# Side-chain replacements in an antibody Fv modelled against ribonuclease VapC

The target was VapC, a bacterial ribonuclease. Its modelled binding site comprised strands and loops near the C-terminus, together with one face of a helix near the N-terminus.

Target sequence: MAAPDGLLDTNILVYAFTTDPRCATAEKLLAKGCLVSVQGLNEFANVAHRKLGMSWSEIGDALTIIRTLCPRILPLDVETHAEAVAQAGRHGLSFYDALVIAAALRANCATLWSEDMQHGRIIDGRLRILNPFAVE

Starting Fv: VH: QVQLVQSGAEVKKPGASVKVSCKASGYTFTDDLIHWVRQAPGQGLEWMGYIDPESGVTKYNEKFKGKATMTSDTSASTAYMELSSLRSDDTAVYYCAREKQGLPALDYWGQGTTVTVSS VL: DIVMTQSPSTLSASVGDRVTITCKASQSIFKVLAWYQQKPGKAPKLLISDASTLRSGVPSRFSGSGSGTEFTLTISSLQPDDFATYFCQQVLEFPFTFGQGTKLEIK

Structure prediction before any mutation:
Amino acid sequence: MAAPDGLLDTNILVYAFTTDPRCATAEKLLAKGCLVSVQGLNEFANVAHRKLGMSWSEIGDALTIIRTLCPRILPLDVETHAEAVAQAGRHGLSFYDALVIAAALRANCATLWSEDMQHGRIIDGRLRILNPFAVE
Amino acid sequence: QVQLVQSGAEVKKPGASVKVSCKASGYTFTDDLIHWVRQAPGQGLEWMGYIDPESGVTKYNEKFKGKATMTSDTSASTAYMELSSLRSDDTAVYYCAREKQGLPALDYWGQGTTVTVSS
Amino acid sequence: DIVMTQSPSTLSASVGDRVTITCKASQSIFKVLAWYQQKPGKAPKLLISDASTLRSGVPSRFSGSGSGTEFTLTISSLQPDDFATYFCQQVLEFPFTFGQGTKLEIK
């Protein structure tokens, strides 16, 4: 069983629980068993409640599905926070983008999946940011 | 104009080593990755690895770990690939190619360096 | 390793023909695929990135499509300059493997 070495940003998780055409691609990424972070799960819960109008029962079910498909869950800790500060300074990133990038780097991911970050960007020669929905 | 210019053809005996150079111009050398790709006579393309000139980080295809060593000299805007313990099946054309930030593809290629290993 | 399989291995066609080259990945690579053209004695040239994005300066008769595991490169009206070998490459995960190539020959 080969675990994918990619981290899913929150926007990917959100699309998997919508009727948006991007849902199918997001579901494929979840089914591959990519990594997720506790911060990403927290943001998902917030977005699902506030923007998608999901009940807390529905959100609980969705989070259970995410944790089942993506069992390796990255903690939020001081070391990741400190790395995010360094990354924001090095690359001129918003802090929350830098935090997601820092989590991916600390987990030795080769890929960060995100719609909101710059497709094809390479961080420190080892982390590739990819938009799975990239179209012309 | 982006250009990658490689060193000239090499003829080597088995057991020797060779170092191929790839000089970049027309862009900031440290902004983008340099990949190495090999093509044996009459064969397809085979990805060998890359180097990030900014950080010195390398990634190798496992097939070439221990065979290939990728380095760069940022002051000379030049990437290098050294092949050690050459054997006849290392005979190939070796290309360097750039991966630009924002473009997951090899957008500019060197002209290729033919390495011939003969007894 | 993700295996990229091209078909056909050789294709004979005439000027003006519509040709299609197929590339199949052994597992989903989403849209993270590039197409290259290589003429004898020359380095490869990038045609298409991200499965369908045509590189600036590449003639509009070239197009790419597909996602997941199956991809196609189409030349809508073959020109004499298009006789070459074509390669796909996945750029999703190490090692970044190429297809074995498709040689497009004049009939």

Residues were numbered sequentially along each chain, without an antibody numbering scheme, and those marked heavy or light belonged to the binder. All structures and all effects of sequence changes were inferred from computational predictions, not measured. Each variant was built on, and compared with, the best design up to that point, called the reference.

## The light-chain surface and CDR-H3

In the first variant, light V91L + L92D replaced a valine that grazed target R128 and a leucine that rested against target W113. Predicted binding was much weaker, and no reliable complex emerged. A charge beside the tryptophan ring may have been costly, although added bulk at light position 91 could also have contributed.

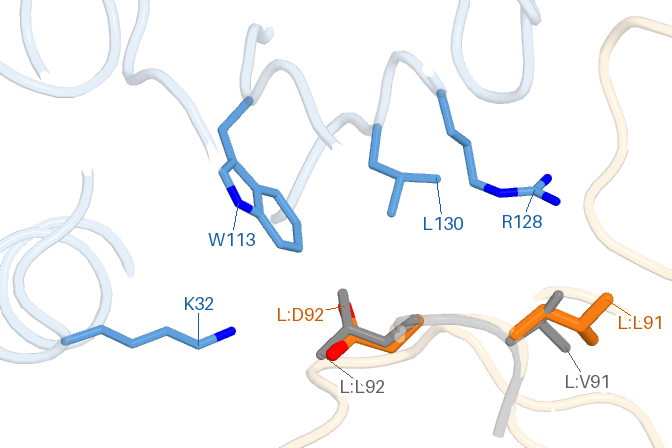
Light V91L + L92D near target K32, W113, R128 and L130, with old side chains in gray, new ones in orange and target residues in blue. Dashes in these pictures mark polar contacts in a single prediction; the description keeps to bonds found in a majority of the models.

Heavy Q101W + light V32Y altered a glutamine that lay against target I122 and hydrogen-bonded to its backbone, and a valine that contacted target L130. The calculation strongly disfavored the pair and could not place the Fv with confidence. Either aromatic ring may have been too large for the available space.

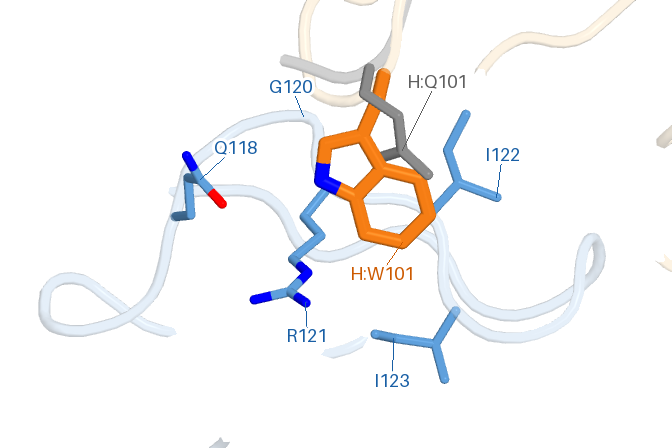
Heavy Q101W, overlaid on the reference pose, with target Q118 and G120 to I123.

Heavy E99T + P104L changed two CDR-H3 residues: the glutamate formed a salt bridge with target R128 and touched I122, and the proline met target H119. Predicted affinity was far lower, with no dependable binding geometry. Loss of the charge pair and loss of the proline's restraint on the loop were both plausible causes.

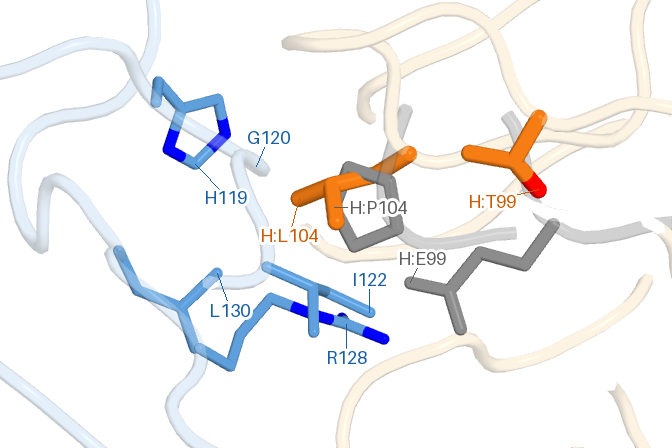
Heavy E99T + P104L beside target H119, G120, I122, R128 and L130.

Light T53R + V91W replaced a threonine lying against target E136 and the valine at the edge of target R128. This variant was predicted to bind worse. Light R53 made no persistent contact, despite the nearby glutamate, and light W91 only brushed target R128 and L130. The larger side chains apparently gave up one contact and supplied little in return.

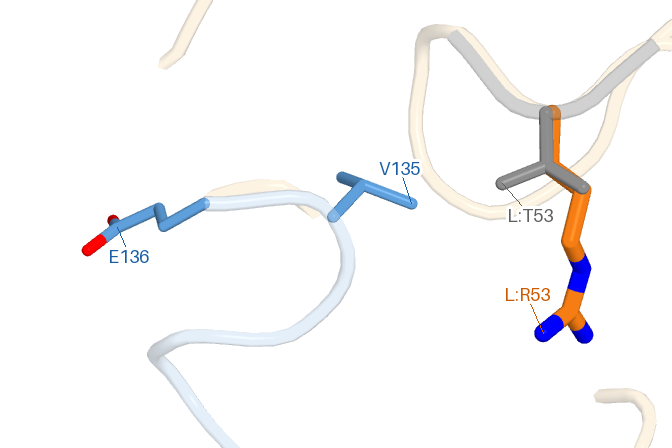
Light T53R with target V135 and E136.

In heavy L103Y + light F30Q, the original leucine only skimmed target G120, whereas the phenylalanine sat against target T25, L29, K32 and W113. The combination was expected to reduce affinity sharply, and its docking was uncertain. Glutamine probably made a poor substitute for a ring on this largely nonpolar patch, but the tyrosine's effect could not be separated.

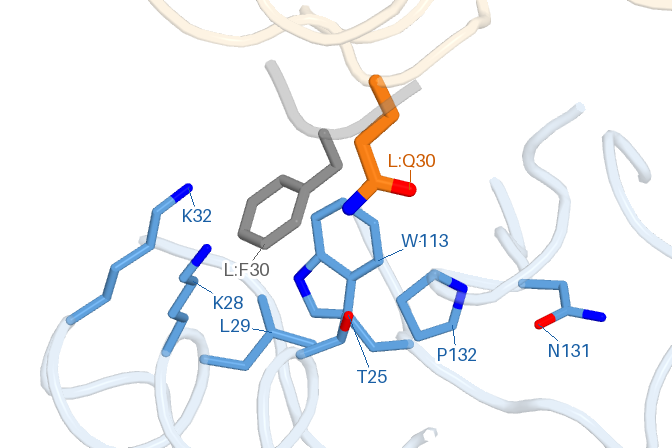
Light F30Q among target residues including T25, L29, K32 and W113.

Light F30W + L92N changed the same phenylalanine along with the leucine that shared target W113 with it. Predicted binding was far weaker, and the new contacts could not be assigned. Tryptophan may have overfilled the space beside the helix, while asparagine offered less nonpolar surface than leucine. The starting Fv remained the reference.

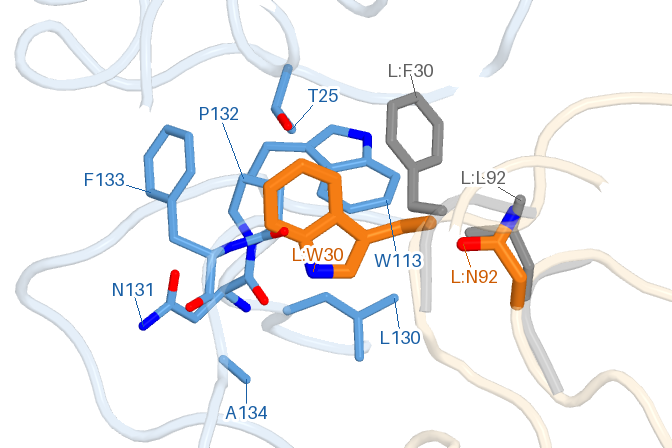
Light F30W + L92N, superimposed on the reference pose, near target T25, W113 and L130 to A134.

## The heavy-chain loops and the contact with target W113

Heavy S55T + Q101N replaced a serine in marginal contact with target D124 and G125, and the glutamine bonded to the backbone of target I122. The variant was favored by the calculation and became the reference. Heavy T55 now leaned on target D124, and heavy N101 kept both the hydrogen bond and the packing at I122, although light V32 lost its contact with target L130. The added methyl group may have improved the fit, or the shorter amide may have made the same bond with less flexibility.

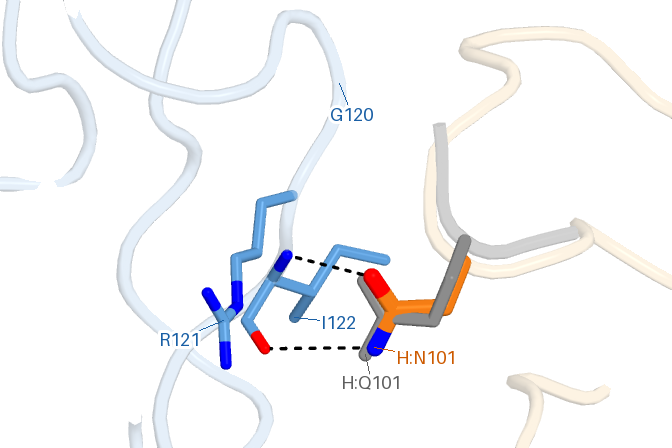
Heavy Q101N alongside target G120, R121 and I122.

Heavy D52L + E99H exchanged an aspartate that touched target G125 and hydrogen-bonded to its backbone, and the glutamate paired with target R128. Affinity was predicted to be much lower, and no trustworthy arrangement of the complex was found. Leucine could not form the side-chain hydrogen bond, nor histidine the salt bridge, so either loss might have been responsible.

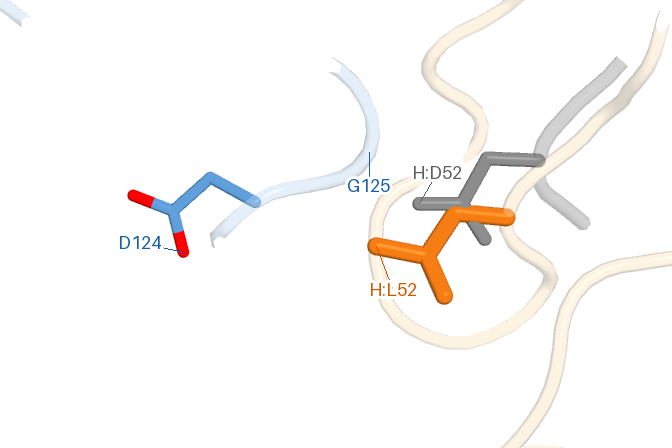
Heavy D52L next to target D124 and G125.

Heavy G56D + light L92V involved a glycine without stable target contact and the leucine on target W113. Predicted affinity was higher, and both replacements were carried forward. Light V92 still met target W113, while heavy D56 made no lasting contact. Elsewhere, heavy P104 gained packing with target G120 and L130, and light F30 with target P132. A smaller nonpolar residue may have let neighboring loops settle closer, but an indirect effect of the aspartate was also possible.

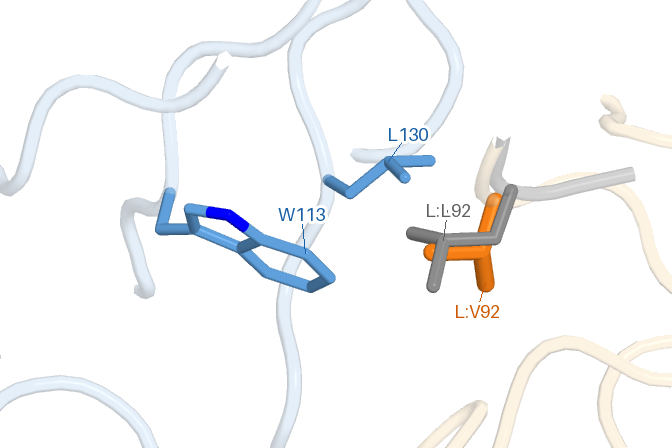
Light L92V with target W113 and L130.

Heavy Y50W + E99V replaced a tyrosine hydrogen-bonded to the backbone of target G125 and, again, the partner of target R128. This Fv was predicted to bind far worse, and its position on the target was unresolved. The likely costs were the missing hydroxyl, the wider ring or the absent negative charge.

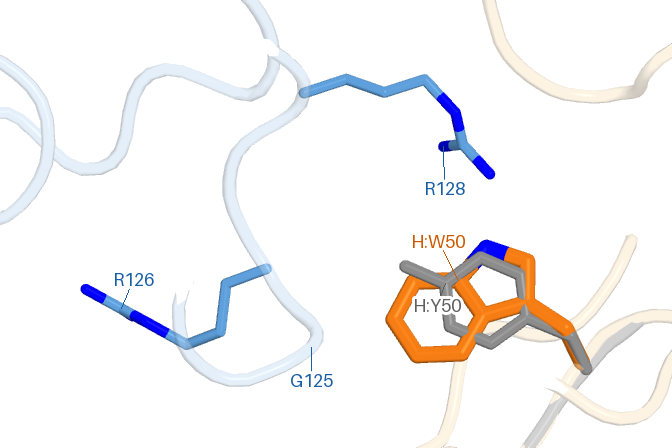
Heavy Y50W, laid onto the reference pose, with target G125, R126 and R128.

Heavy Y50F + D52I changed both side chains that hydrogen-bonded to target G125. The calculation disfavored it by a wide margin and gave no credible pose. Because phenylalanine preserved the ring and heavy E99 was retained, the result suggested that polar recognition of this loop mattered in itself, though poor fit of the isoleucine was not excluded.

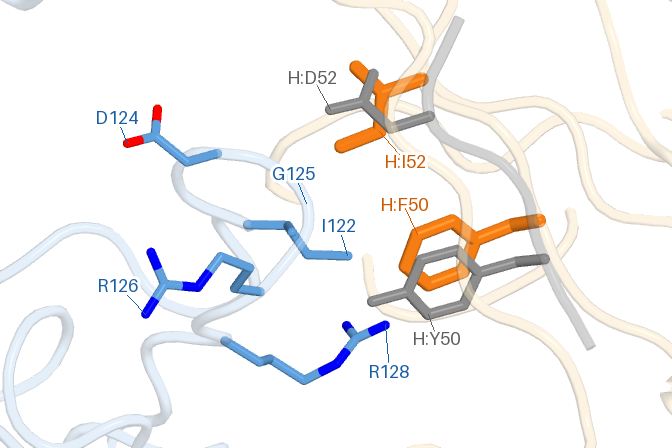
Heavy Y50F + D52I near target I122, D124, G125, R126 and R128.

Heavy N101R + P104L replaced the asparagine at target I122 and the proline that by then contacted target H119, G120 and L130. A large reduction in affinity was expected, and the modelled complex was too uncertain to interpret. As in the earlier variants at these positions, larger side chains may have crowded a closely fitted CDR-H3.

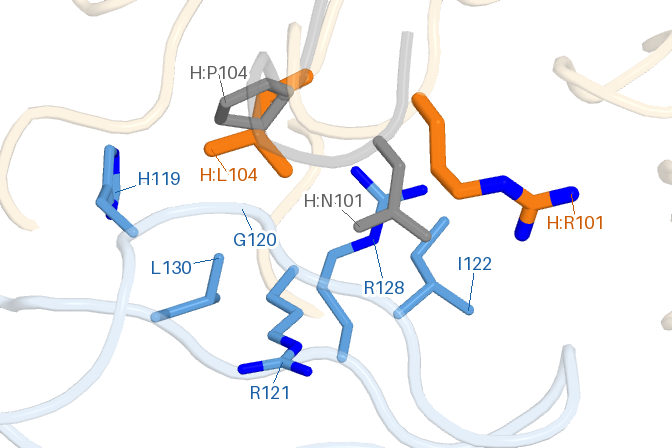
Heavy N101R + P104L with target H119 to I122, R128 and L130.

## CDR-L1 and CDR-L3

Light S28E + F96W altered a serine with no consistent target contact and a phenylalanine resting on target R128. The pair was expected to enhance affinity, and this variant became the reference. Light E28 lay against target K28 and formed a salt bridge with it. Light W96 stayed on target R128, now joined by light F94, while heavy V57 lost contact with target G125. The new charge pair and the broader aromatic surface around the arginine could each have helped.

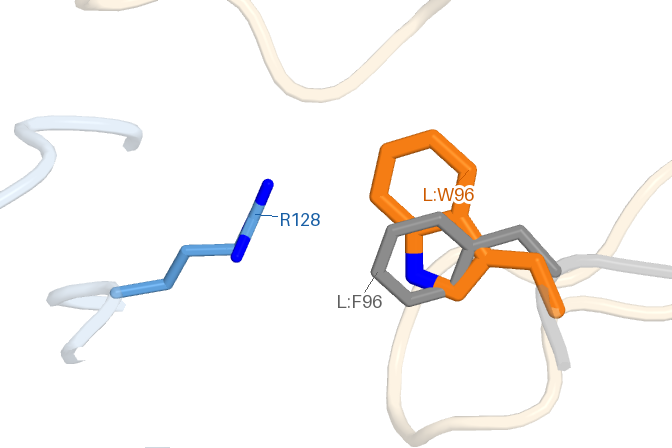
Light F96W beside target R128.

Light F30V + E93F replaced the ring spanning target T25, L29, K32, W113 and P132, and a glutamate that just reached target K32. Predicted binding was weaker, so the reference was kept. Light V30 retained target W113 and P132 but lost the helix, and light F93 only grazed target K32. A new contact between light F94 and target A110 apparently did not compensate for the shorter reach of valine.

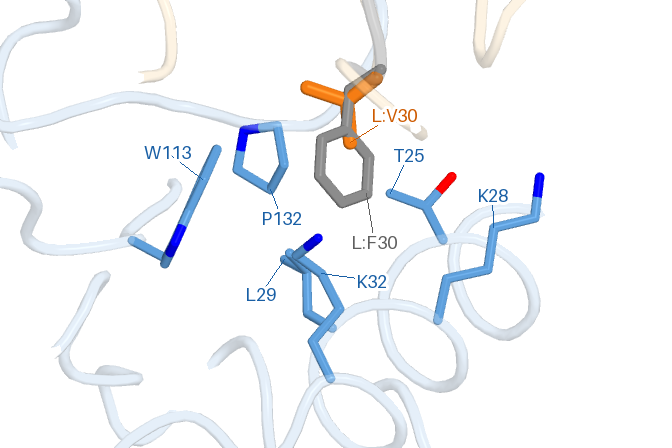
Light F30V with target T25, K28, L29, K32, W113 and P132.

## The interface as a whole

The best design carried heavy S55T + G56D + Q101N and light S28E + L92V + F96W, and it was predicted to bind far better than the starting Fv, with a confidently modelled interface.

Final Fv: VH: QVQLVQSGAEVKKPGASVKVSCKASGYTFTDDLIHWVRQAPGQGLEWMGYIDPETDVTKYNEKFKGKATMTSDTSASTAYMELSSLRSDDTAVYYCAREKNGLPALDYWGQGTTVTVSS VL: DIVMTQSPSTLSASVGDRVTITCKASQEIFKVLAWYQQKPGKAPKLLISDASTLRSGVPSRFSGSGSGTEFTLTISSLQPDDFATYFCQQVVEFPWTFGQGTKLEIK

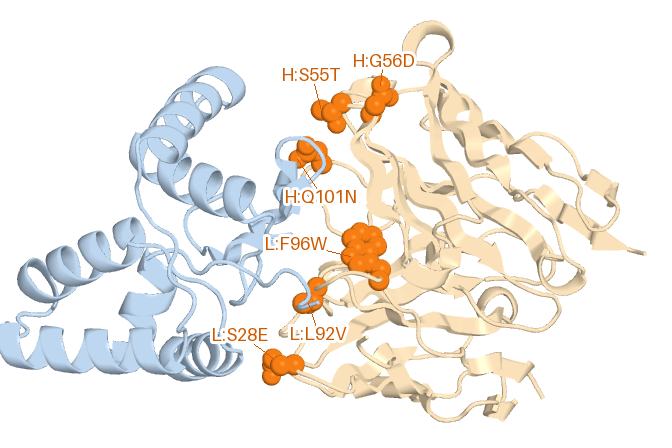
The final complex, with the target in pale blue, the binder in pale orange and side chains that differ from the start as orange spheres.

Because replacements came in pairs, the preferences of individual positions remained inferences. On the heavy chain, the predictions favored polar groups matched to exposed target backbone: Y50 and D52 at target G125, a compact amide at position 101 for target I122, and the backbone of G102 at target G120. They also favored keeping heavy P104 against target H119, G120 and L130, and meeting target R128 with acidic heavy E99 and aromatic light F94 and W96.

On the light chain, the predictions favored nonpolar side chains of suitable size, with phenylalanine at position 30 reaching from the target helix to W113, and valine at position 92 against that same tryptophan. At the rim, light E28 opposite target K28 and heavy T55 against target D124 accompanied predicted gains. The changes to avoid, by these calculations, were removing the charge at heavy 99 or the hydrogen-bonding groups at heavy 50 and 52, enlarging heavy 101 or 104 or light 32 or 91, making light 30 or 92 polar, and making light F30 either larger or smaller.